# Tuning a nanobody against a Ruminococcus DUF3343 protein

The starting design was a 117-residue nanobody, set against a DUF3343 domain-containing protein from Ruminococcus. All structures and binding changes here came from computer prediction, with nothing measured at the bench.

Target: MMYYGVILLKKYILLNSVSSALKSKEILDKHNIKCSVERTPKNNIARSCGYSLLVLGDVDKAKDILLKNKISVLGIVNR

Starting nanobody: QVQLQESGGGLVEAGGSLRLSCLGSGLTSRLYYMGWFRQAPGKEREFVASINLDSGITNYADSVKGRFTISRDNAKNTVYLQMSSLKPEDTAVYYCAGLLSLDHQVWGQGTQVTVSS

This is the structural model for those sequences.
Amino acid sequence: MMYYGVILLKKYILLNSVSSALKSKEILDKHNIKCSVERTPKNNIARSCGYSLLVLGDVDKAKDILLKNKISVLGIVNR
Amino acid sequence: QVQLQESGGGLVEAGGSLRLSCLGSGLTSRLYYMGWFRQAPGKEREFVASINLDSGITNYADSVKGRFTISRDNAKNTVYLQMSSLKPEDTAVYYCAGLLSLDHQVWGQGTQVTVSS
Repeated sequence: MMYYGVILLKKYILLNSVSSALKSKEILDKHNIKCSVERTPKNNIARSCGYSLLVLGDVDKAKDILLKNKISVLGIVNR
Repeated sequence: QVQLQESGGGLVEAGGSLRLSCLGSGLTSRLYYMGWFRQAPGKEREFVASINLDSGITNYADSVKGRFTISRDNAKNTVYLQMSSLKPEDTAVYYCAGLLSLDHQVWGQGTQVTVSS
């Protein structure tokens, strides 16, 4: 069976603090964008605060919403 | 498959400078980040510096801020670490790392930097 997860690739939004990650989760929940806060491993070079936001949907829309709410987005990476 | 090759390590006197290079090859997928870790004898590997290859945004460990500069040449798939004002405590094996996805990070084999007093 072909795994169609390639079509539904999940992306991470990288944030600069734990509080920003938690606030981002609250903001995106209000906009009905499914996401979760996940821990980034210590030896990961993208690590900024040890947490990242996994977005299950339109990551560009999520980024725009967070920027409008004055949340700093450090980067977006594939899972 | 992606491979990372470090170069530029060596022996340098305290207060001196070195430039490390990391060449990426075999890139069938793009790298999101490249950067450097280091490991001194008897210590855990620690983060040194990173650069986001799309935005150019950099990040540094506190211990190297103001002394080390990371830069990129995307056309050559190369990242550089300019190290200045080197101290004996900077002595370590320096490893290049590259991020293909949050769950997939590749490592170079490392280059030795030794700072003598």

Residues are numbered sequentially along each chain, without an antibody scheme.

The nanobody gathered around a target loop bearing Ile45, which touched binder Tyr33, Phe37, Phe47, Ser50, Leu99 and Gln105. In CDR3, Leu102 rested against the target's Tyr12 and Val77 strand residues. Binder Glu44 and Asp103 formed salt bridges with target Lys42 and Arg79, respectively.

Each variant was compared with the reference, the best design up to that point.

## Variant 1

With p.Asn52Leu in CDR2, predicted affinity was far lower. Asn52 had only grazed target Leu74 and Gly75, and the variant had no reliable pose, so the contacts leave the drop unexplained.

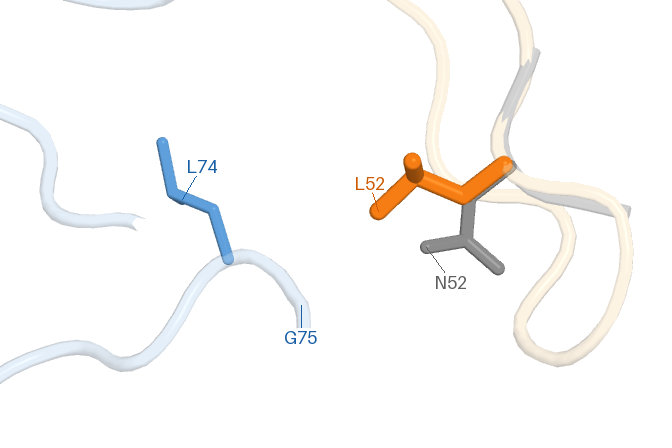
p.Asn52Leu overlaid on the reference pose near target Leu74 and Gly75, with the old side chain gray, the new one orange and target residues blue. Only one of the repeated predictions is pictured each time, with dashes for its possible hydrogen bonds; the text counts only contacts that most of the models share.

## Variant 2

Combining p.Asn52Tyr, p.Asp103Leu and p.Gln105Asp lowered computed binding. The placement became uncertain. Leucine cannot keep Asp103's salt bridge, and a shorter aspartate may miss Gln105's hydrogen bonds to the backbone of target Asn43 and Ile45, but neither change was isolated.

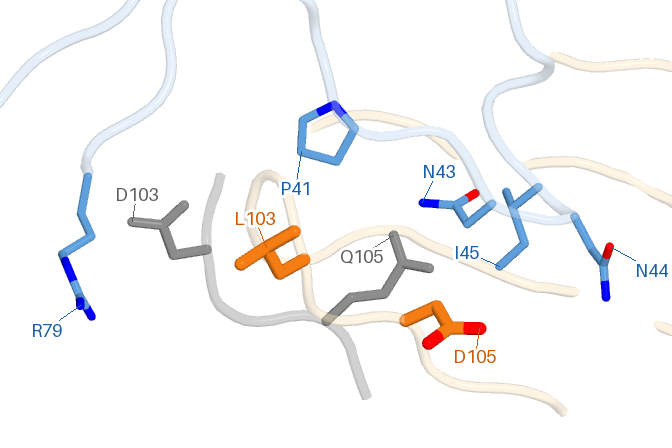
p.Gln105Asp and p.Asp103Leu with target Asn43, Ile45 and Arg79.

## Variant 3

The trio p.Tyr32Ile, p.Gly35Val and p.Asp103Ile came out behind in the prediction. In CDR1, Tyr32 had lain against target Val77 and hydrogen-bonded to Asn78. Isoleucine's side chain cannot make that bond, though without a dependable pose any of the mutations could be responsible.

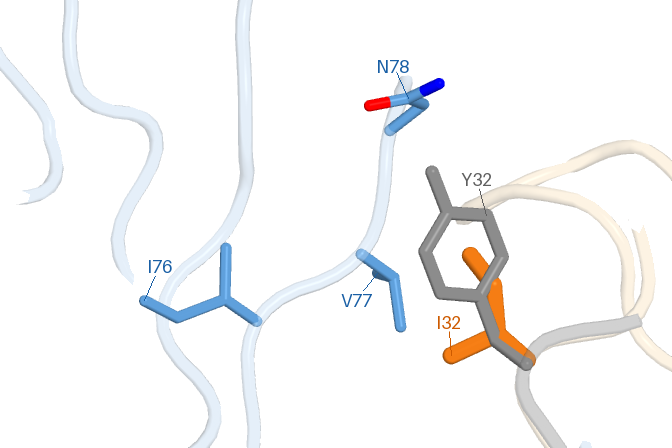
p.Tyr32Ile overlaid near target Val77 and Asn78.

## Variant 4

On its own, p.Gly35Thr made binding less likely, by the model. Gly35 sat at the edge of contact with target Ile45. No clear pose emerged, but a side chain here might crowd that residue or disturb the nanobody's fold.

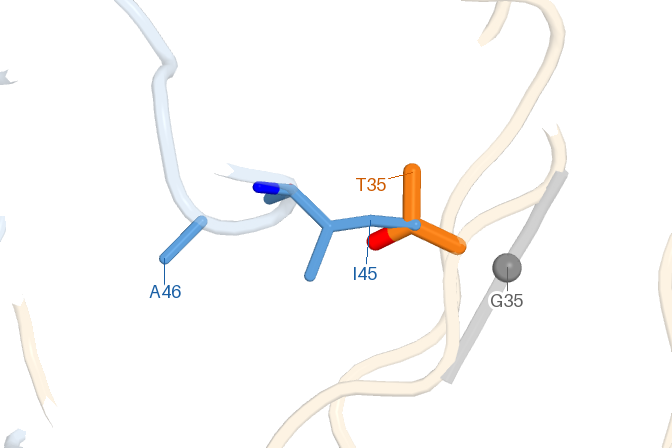
p.Gly35Thr overlaid near target Ile45 and Ala46.

## Variant 5

Together, p.Tyr33Glu, p.Ala97Pro and p.Leu102Val scored far below the reference. The model could not settle on a pose. Possible causes include charge where Tyr33 met target Leu14, Ile45 and Val77, proline straining the base of CDR3, and valine's shorter reach toward target Tyr12.

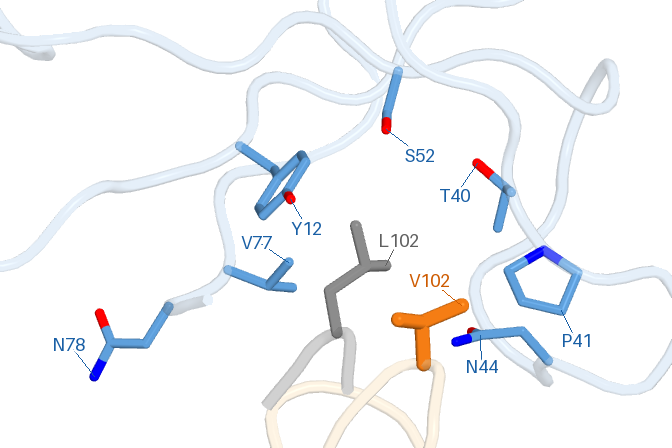
p.Leu102Val overlaid near target Tyr12 and Val77.

## Variant 6

Computed binding fell steeply with p.Tyr32Leu, p.Gly35Glu and p.Leu99Glu. Both glutamates replaced residues beside target Ile45, and burying charge against a hydrocarbon is usually costly. That remains a guess, since the pose was uncertain and Tyr32's hydroxyl went too.

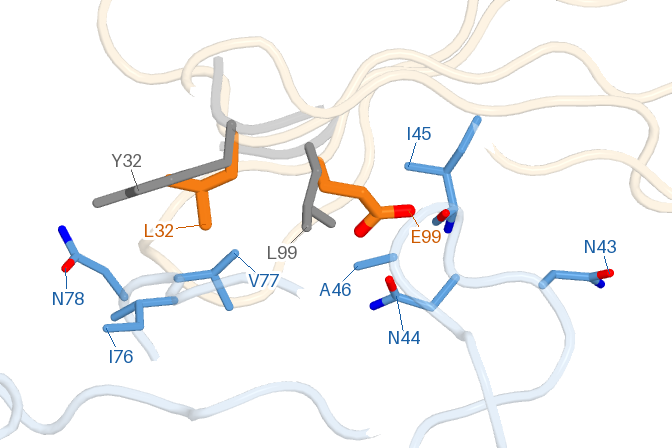
p.Leu99Glu and p.Tyr32Leu overlaid near target Ile45, Val77 and Asn78.

## Variant 7

With p.Leu102Phe, predicted affinity was higher, and this became the reference. Phenylalanine kept leucine's contacts with target Tyr12 and Val77 and its backbone hydrogen bonds to Asn44 and Asn78. It also reached target Leu14, Thr40, Pro41 and Ser52, suggesting that the ring filled a pocket leucine had left partly empty.

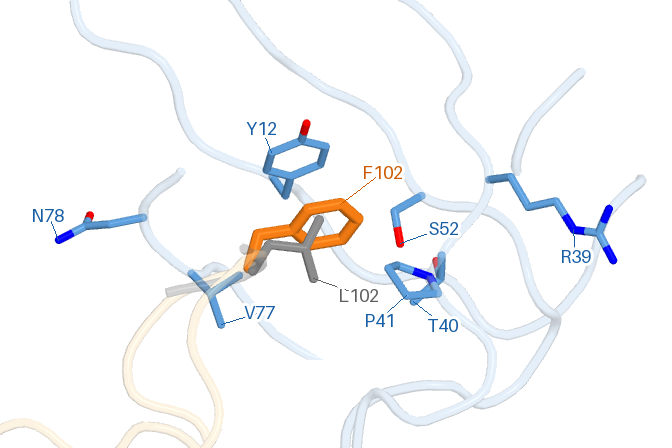
p.Leu102Phe among target Tyr12, Thr40, Pro41, Ser52 and Val77.

## Variant 8

Next door, p.Ser101Leu left the design far less likely to bind, by the model. In the new reference, Ser101 only brushed target Asn78 and Arg79. The variant could not be placed reliably; perhaps a bulky, nonpolar side chain fitted poorly at this polar edge.

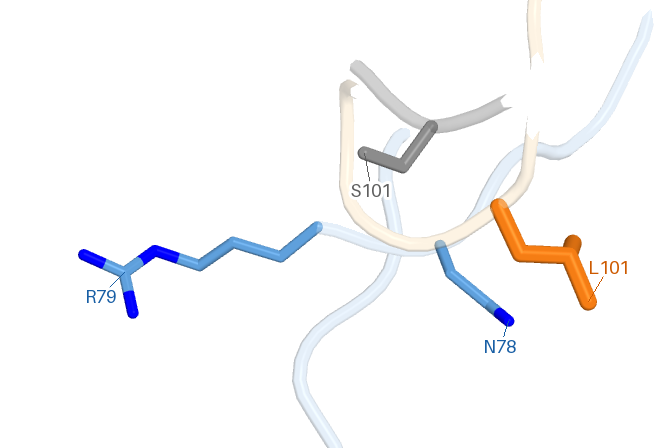
p.Ser101Leu overlaid near target Asn78 and Arg79.

## Variant 9

The combination of p.Met34Trp, p.Ser50Met and p.Gln105Phe finished far behind in the prediction. All three enlarged residues near target Ile45, and phenylalanine lacks Gln105's hydrogen-bonding amide. With no trustworthy pose, crowding and lost bonds could not be told apart.

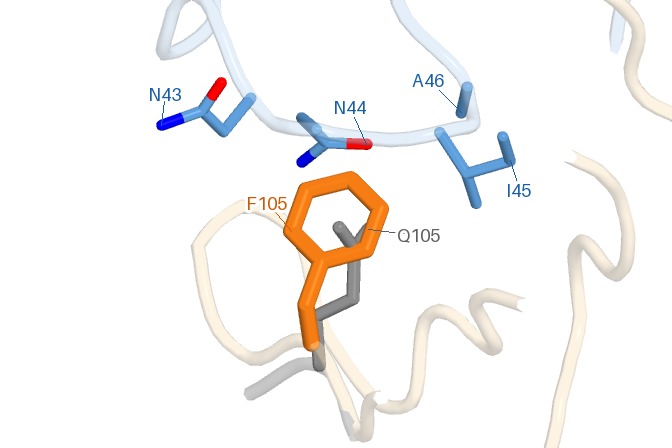
p.Gln105Phe overlaid near target Asn43, Asn44 and Ile45.

## Variant 10

Predicted affinity was much lower with p.Tyr32Ser, p.Leu99Ser and p.Gln105Leu. The binding arrangement was unresolved. Leu99 had made only glancing contacts in the reference, so the likelier costs were losing Tyr32's ring against target Val77 and Gln105's bonds to the loop.

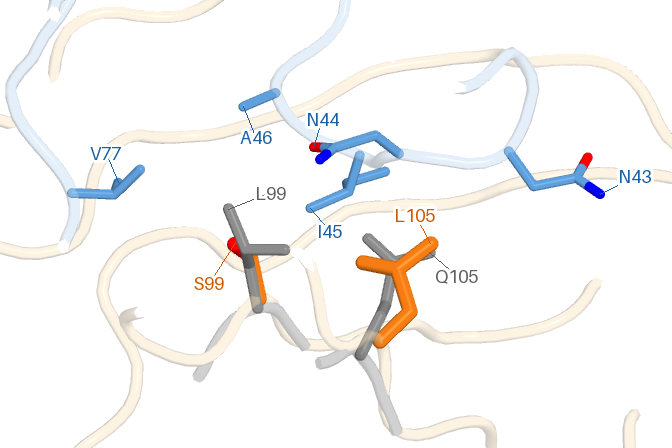
p.Gln105Leu and p.Leu99Ser overlaid near target Asn44, Ile45 and Ala46.

## Variant 11

A variant carrying p.Tyr33Asn, p.Phe102Ile and p.Gln105Phe scored far below the reference. It removed the ring from the pocket, the amide from beside the target loop, and Tyr33's hydrogen bond to the backbone of target Leu74. No firm pose showed which mattered most.

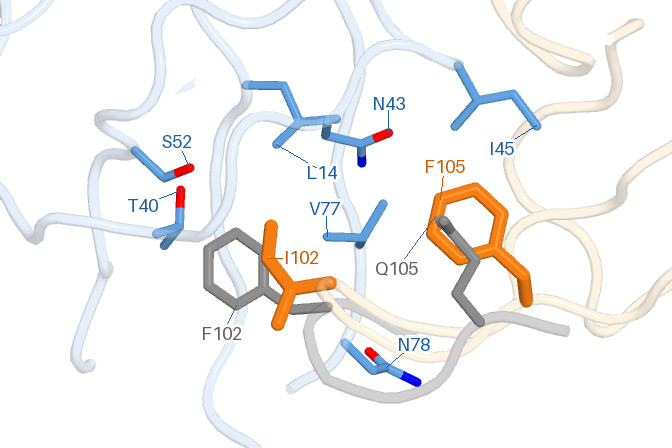
p.Phe102Ile and p.Gln105Phe with target Leu14, Asn43, Ile45 and Val77.

## Variant 12

The single mutation p.Phe102Ser sent computed binding sharply down. The pose was uncertain, but small, polar serine presumably could not cover the surface that phenylalanine had met at target Tyr12, Leu14, Pro41 and Val77.

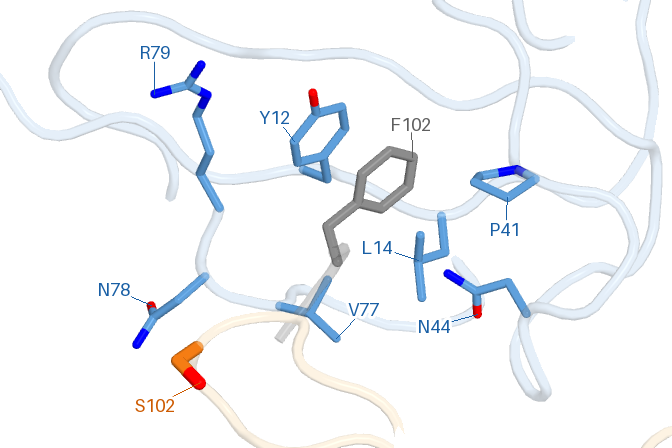
p.Phe102Ser overlaid near target Tyr12, Leu14, Pro41 and Val77.

## Variant 13

With p.Tyr32Asn, p.Gly35Ser and p.Ser50Asn, binding was much less likely, by the model. Tyr32 lost its ring beside target Val77, while two positions near Ile45 gained polar bulk. Either could have hurt, and there was no convincing pose to decide between them.

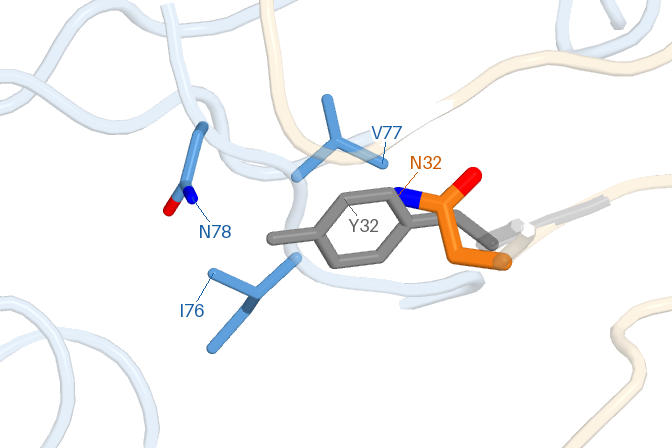
p.Tyr32Asn overlaid near target Val77 and Asn78.

## Variant 14

Alone, p.Gln105Tyr came out far behind in the prediction. Glutamine had nestled against target Asn44 and Ile45 while bonding to the loop's backbone. The variant lacked a reliable pose, but a rigid ring probably could not reproduce the flexible amide's geometry.

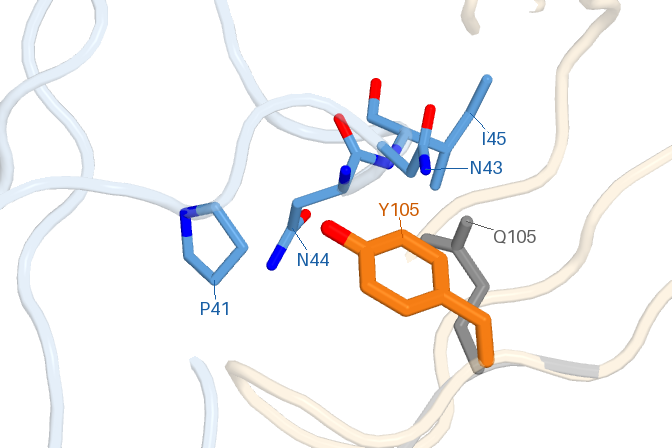
p.Gln105Tyr overlaid near target Asn43, Asn44 and Ile45.

## Variant 15

Computed binding went up with p.Asp103Tyr, which joined Phe102 in the reference. Asp103 had by then only marginal contact with target Arg79, so there was little to lose. Tyrosine lay against target Tyr12, Pro41 and Arg79 and hydrogen-bonded to Tyr12 and Glu38. A ring with a polar tip seems well suited to this mixed surface.

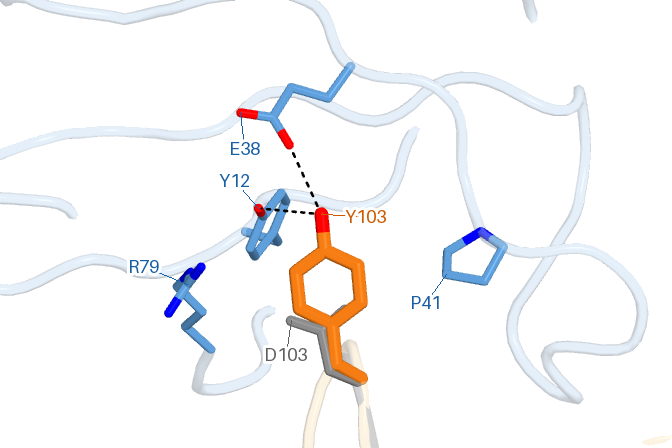
p.Asp103Tyr with target Tyr12, Glu38, Pro41 and Arg79.

## Variant 16

At the same position, p.Tyr103Lys lowered predicted affinity. Lysine only skimmed target Tyr12, Glu38 and Arg79, forming no salt bridge with the glutamate. A new contact between binder Ser101 and target Asn78 apparently did not make up for tyrosine's packing and hydrogen bonds.

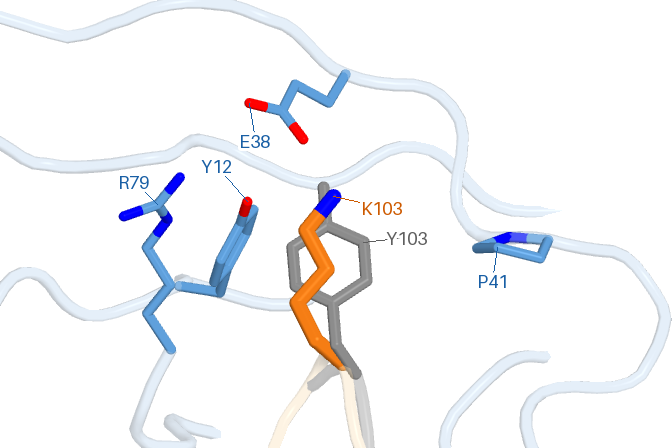
p.Tyr103Lys with target Tyr12, Glu38, Pro41 and Arg79.

## Variant 17

The p.Phe102Arg variant scored far below the reference. Arginine gained a salt bridge with target Glu38 and hydrogen bonds to Ser52 and the Arg39 backbone, but of the ring's packing partners it kept only Tyr12. Binder Tyr103 also lost its bond to Glu38. The new polar contacts seem to have been a poor trade for filling the pocket.

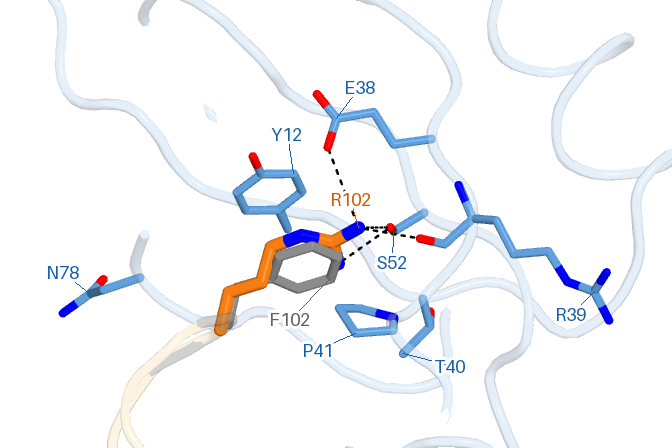
p.Phe102Arg with target Tyr12, Glu38, Arg39 and Ser52.

## Variant 18

Together, p.Tyr33Ala, p.Asn52Trp and p.Leu99Gly came out ahead in the prediction, and all three entered the reference. Trp52 spread across target Leu14, Ala46, Leu74, Gly75 and Val77, taking over much of Tyr33's patch, while Ala33 and Gly99 made only faint contact. Binder Tyr32 switched its hydrogen bond from target Asn78 to Asn44, and binder Ser50 gained one to the Ile45 backbone.

Shrinking Tyr33 may have made room for tryptophan, room that leucine and tyrosine at position 52 had not been given. None of the three mutations was tested alone, so the credit belongs to the set.

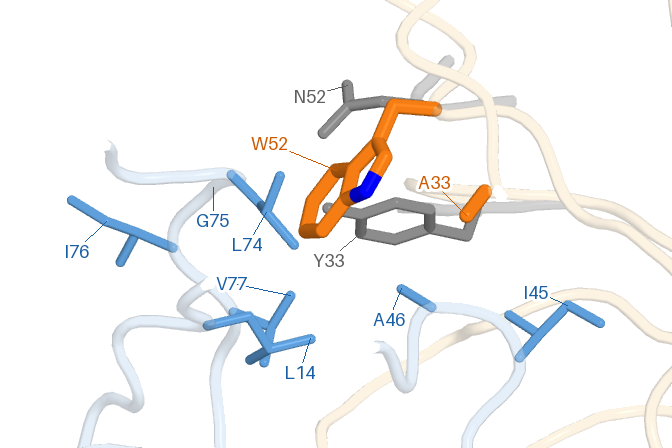
p.Tyr33Ala and p.Asn52Trp with target Leu14, Ala46, Leu74, Gly75 and Val77.

## Variant 19

With p.Phe102Ile, predicted affinity was far lower. Isoleucine kept the backbone hydrogen bonds but lost touch with target Leu14, Thr40, Pro41 and Ser52. Binder Tyr103 also lost its packing against Tyr12 and its bonds to Glu38 and Arg79. Being hydrophobic was apparently not enough without the ring's size and shape.

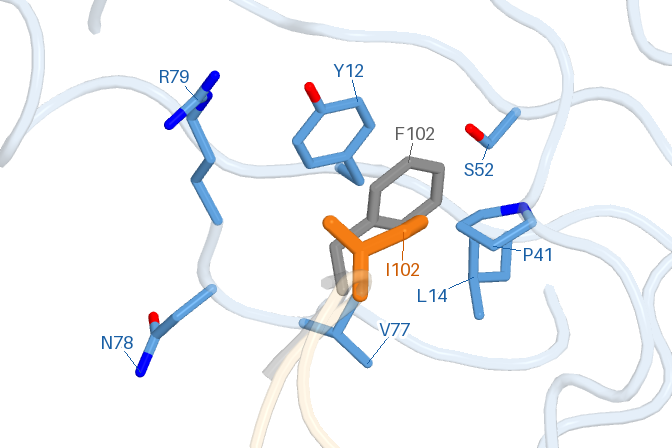
p.Phe102Ile with target Tyr12, Leu14, Pro41, Ser52 and Val77.

## The resulting design

The best design was variant 18, carrying p.Tyr33Ala, p.Asn52Trp, p.Leu99Gly, p.Leu102Phe and p.Asp103Tyr. Its predicted affinity was far higher than the starting design's, and its interface was modelled with confidence.

Final nanobody: QVQLQESGGGLVEAGGSLRLSCLGSGLTSRLYAMGWFRQAPGKEREFVASIWLDSGITNYADSVKGRFTISRDNAKNTVYLQMSSLKPEDTAVYYCAGGLSFYHQVWGQGTQVTVSS

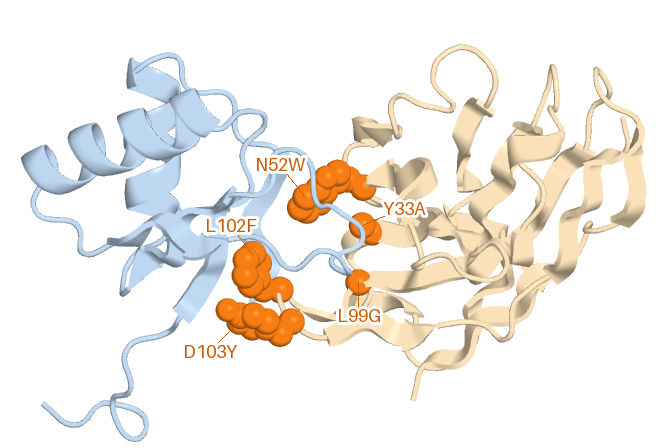
The final complex, with the target pale blue, the binder pale orange and side chains that differ from the start as orange spheres.

## What this target wants

The predictions favor aromatic side chains at three binder positions. Phe102 fills the pocket lined by target Tyr12, Leu14, Pro41 and Val77. Tyr103 adds neighboring packing and a hydrogen bond to target Glu38. Trp52, accompanied by small residues at 33 and 99, covers the patch around target Leu14, Leu74 and Val77.

Around the target's Ile45 loop, they favor keeping binder Gln105 and Ser50 for hydrogen bonds to the backbone, and Phe37 for packing. Tyr32 also looks worth keeping, though it was only changed in combinations.

They argue against smaller or charged residues at binder position 102, lysine at 103, a ring at 105, and added bulk at Gly35 or Ser101, where even lightly touching residues proved sensitive to change.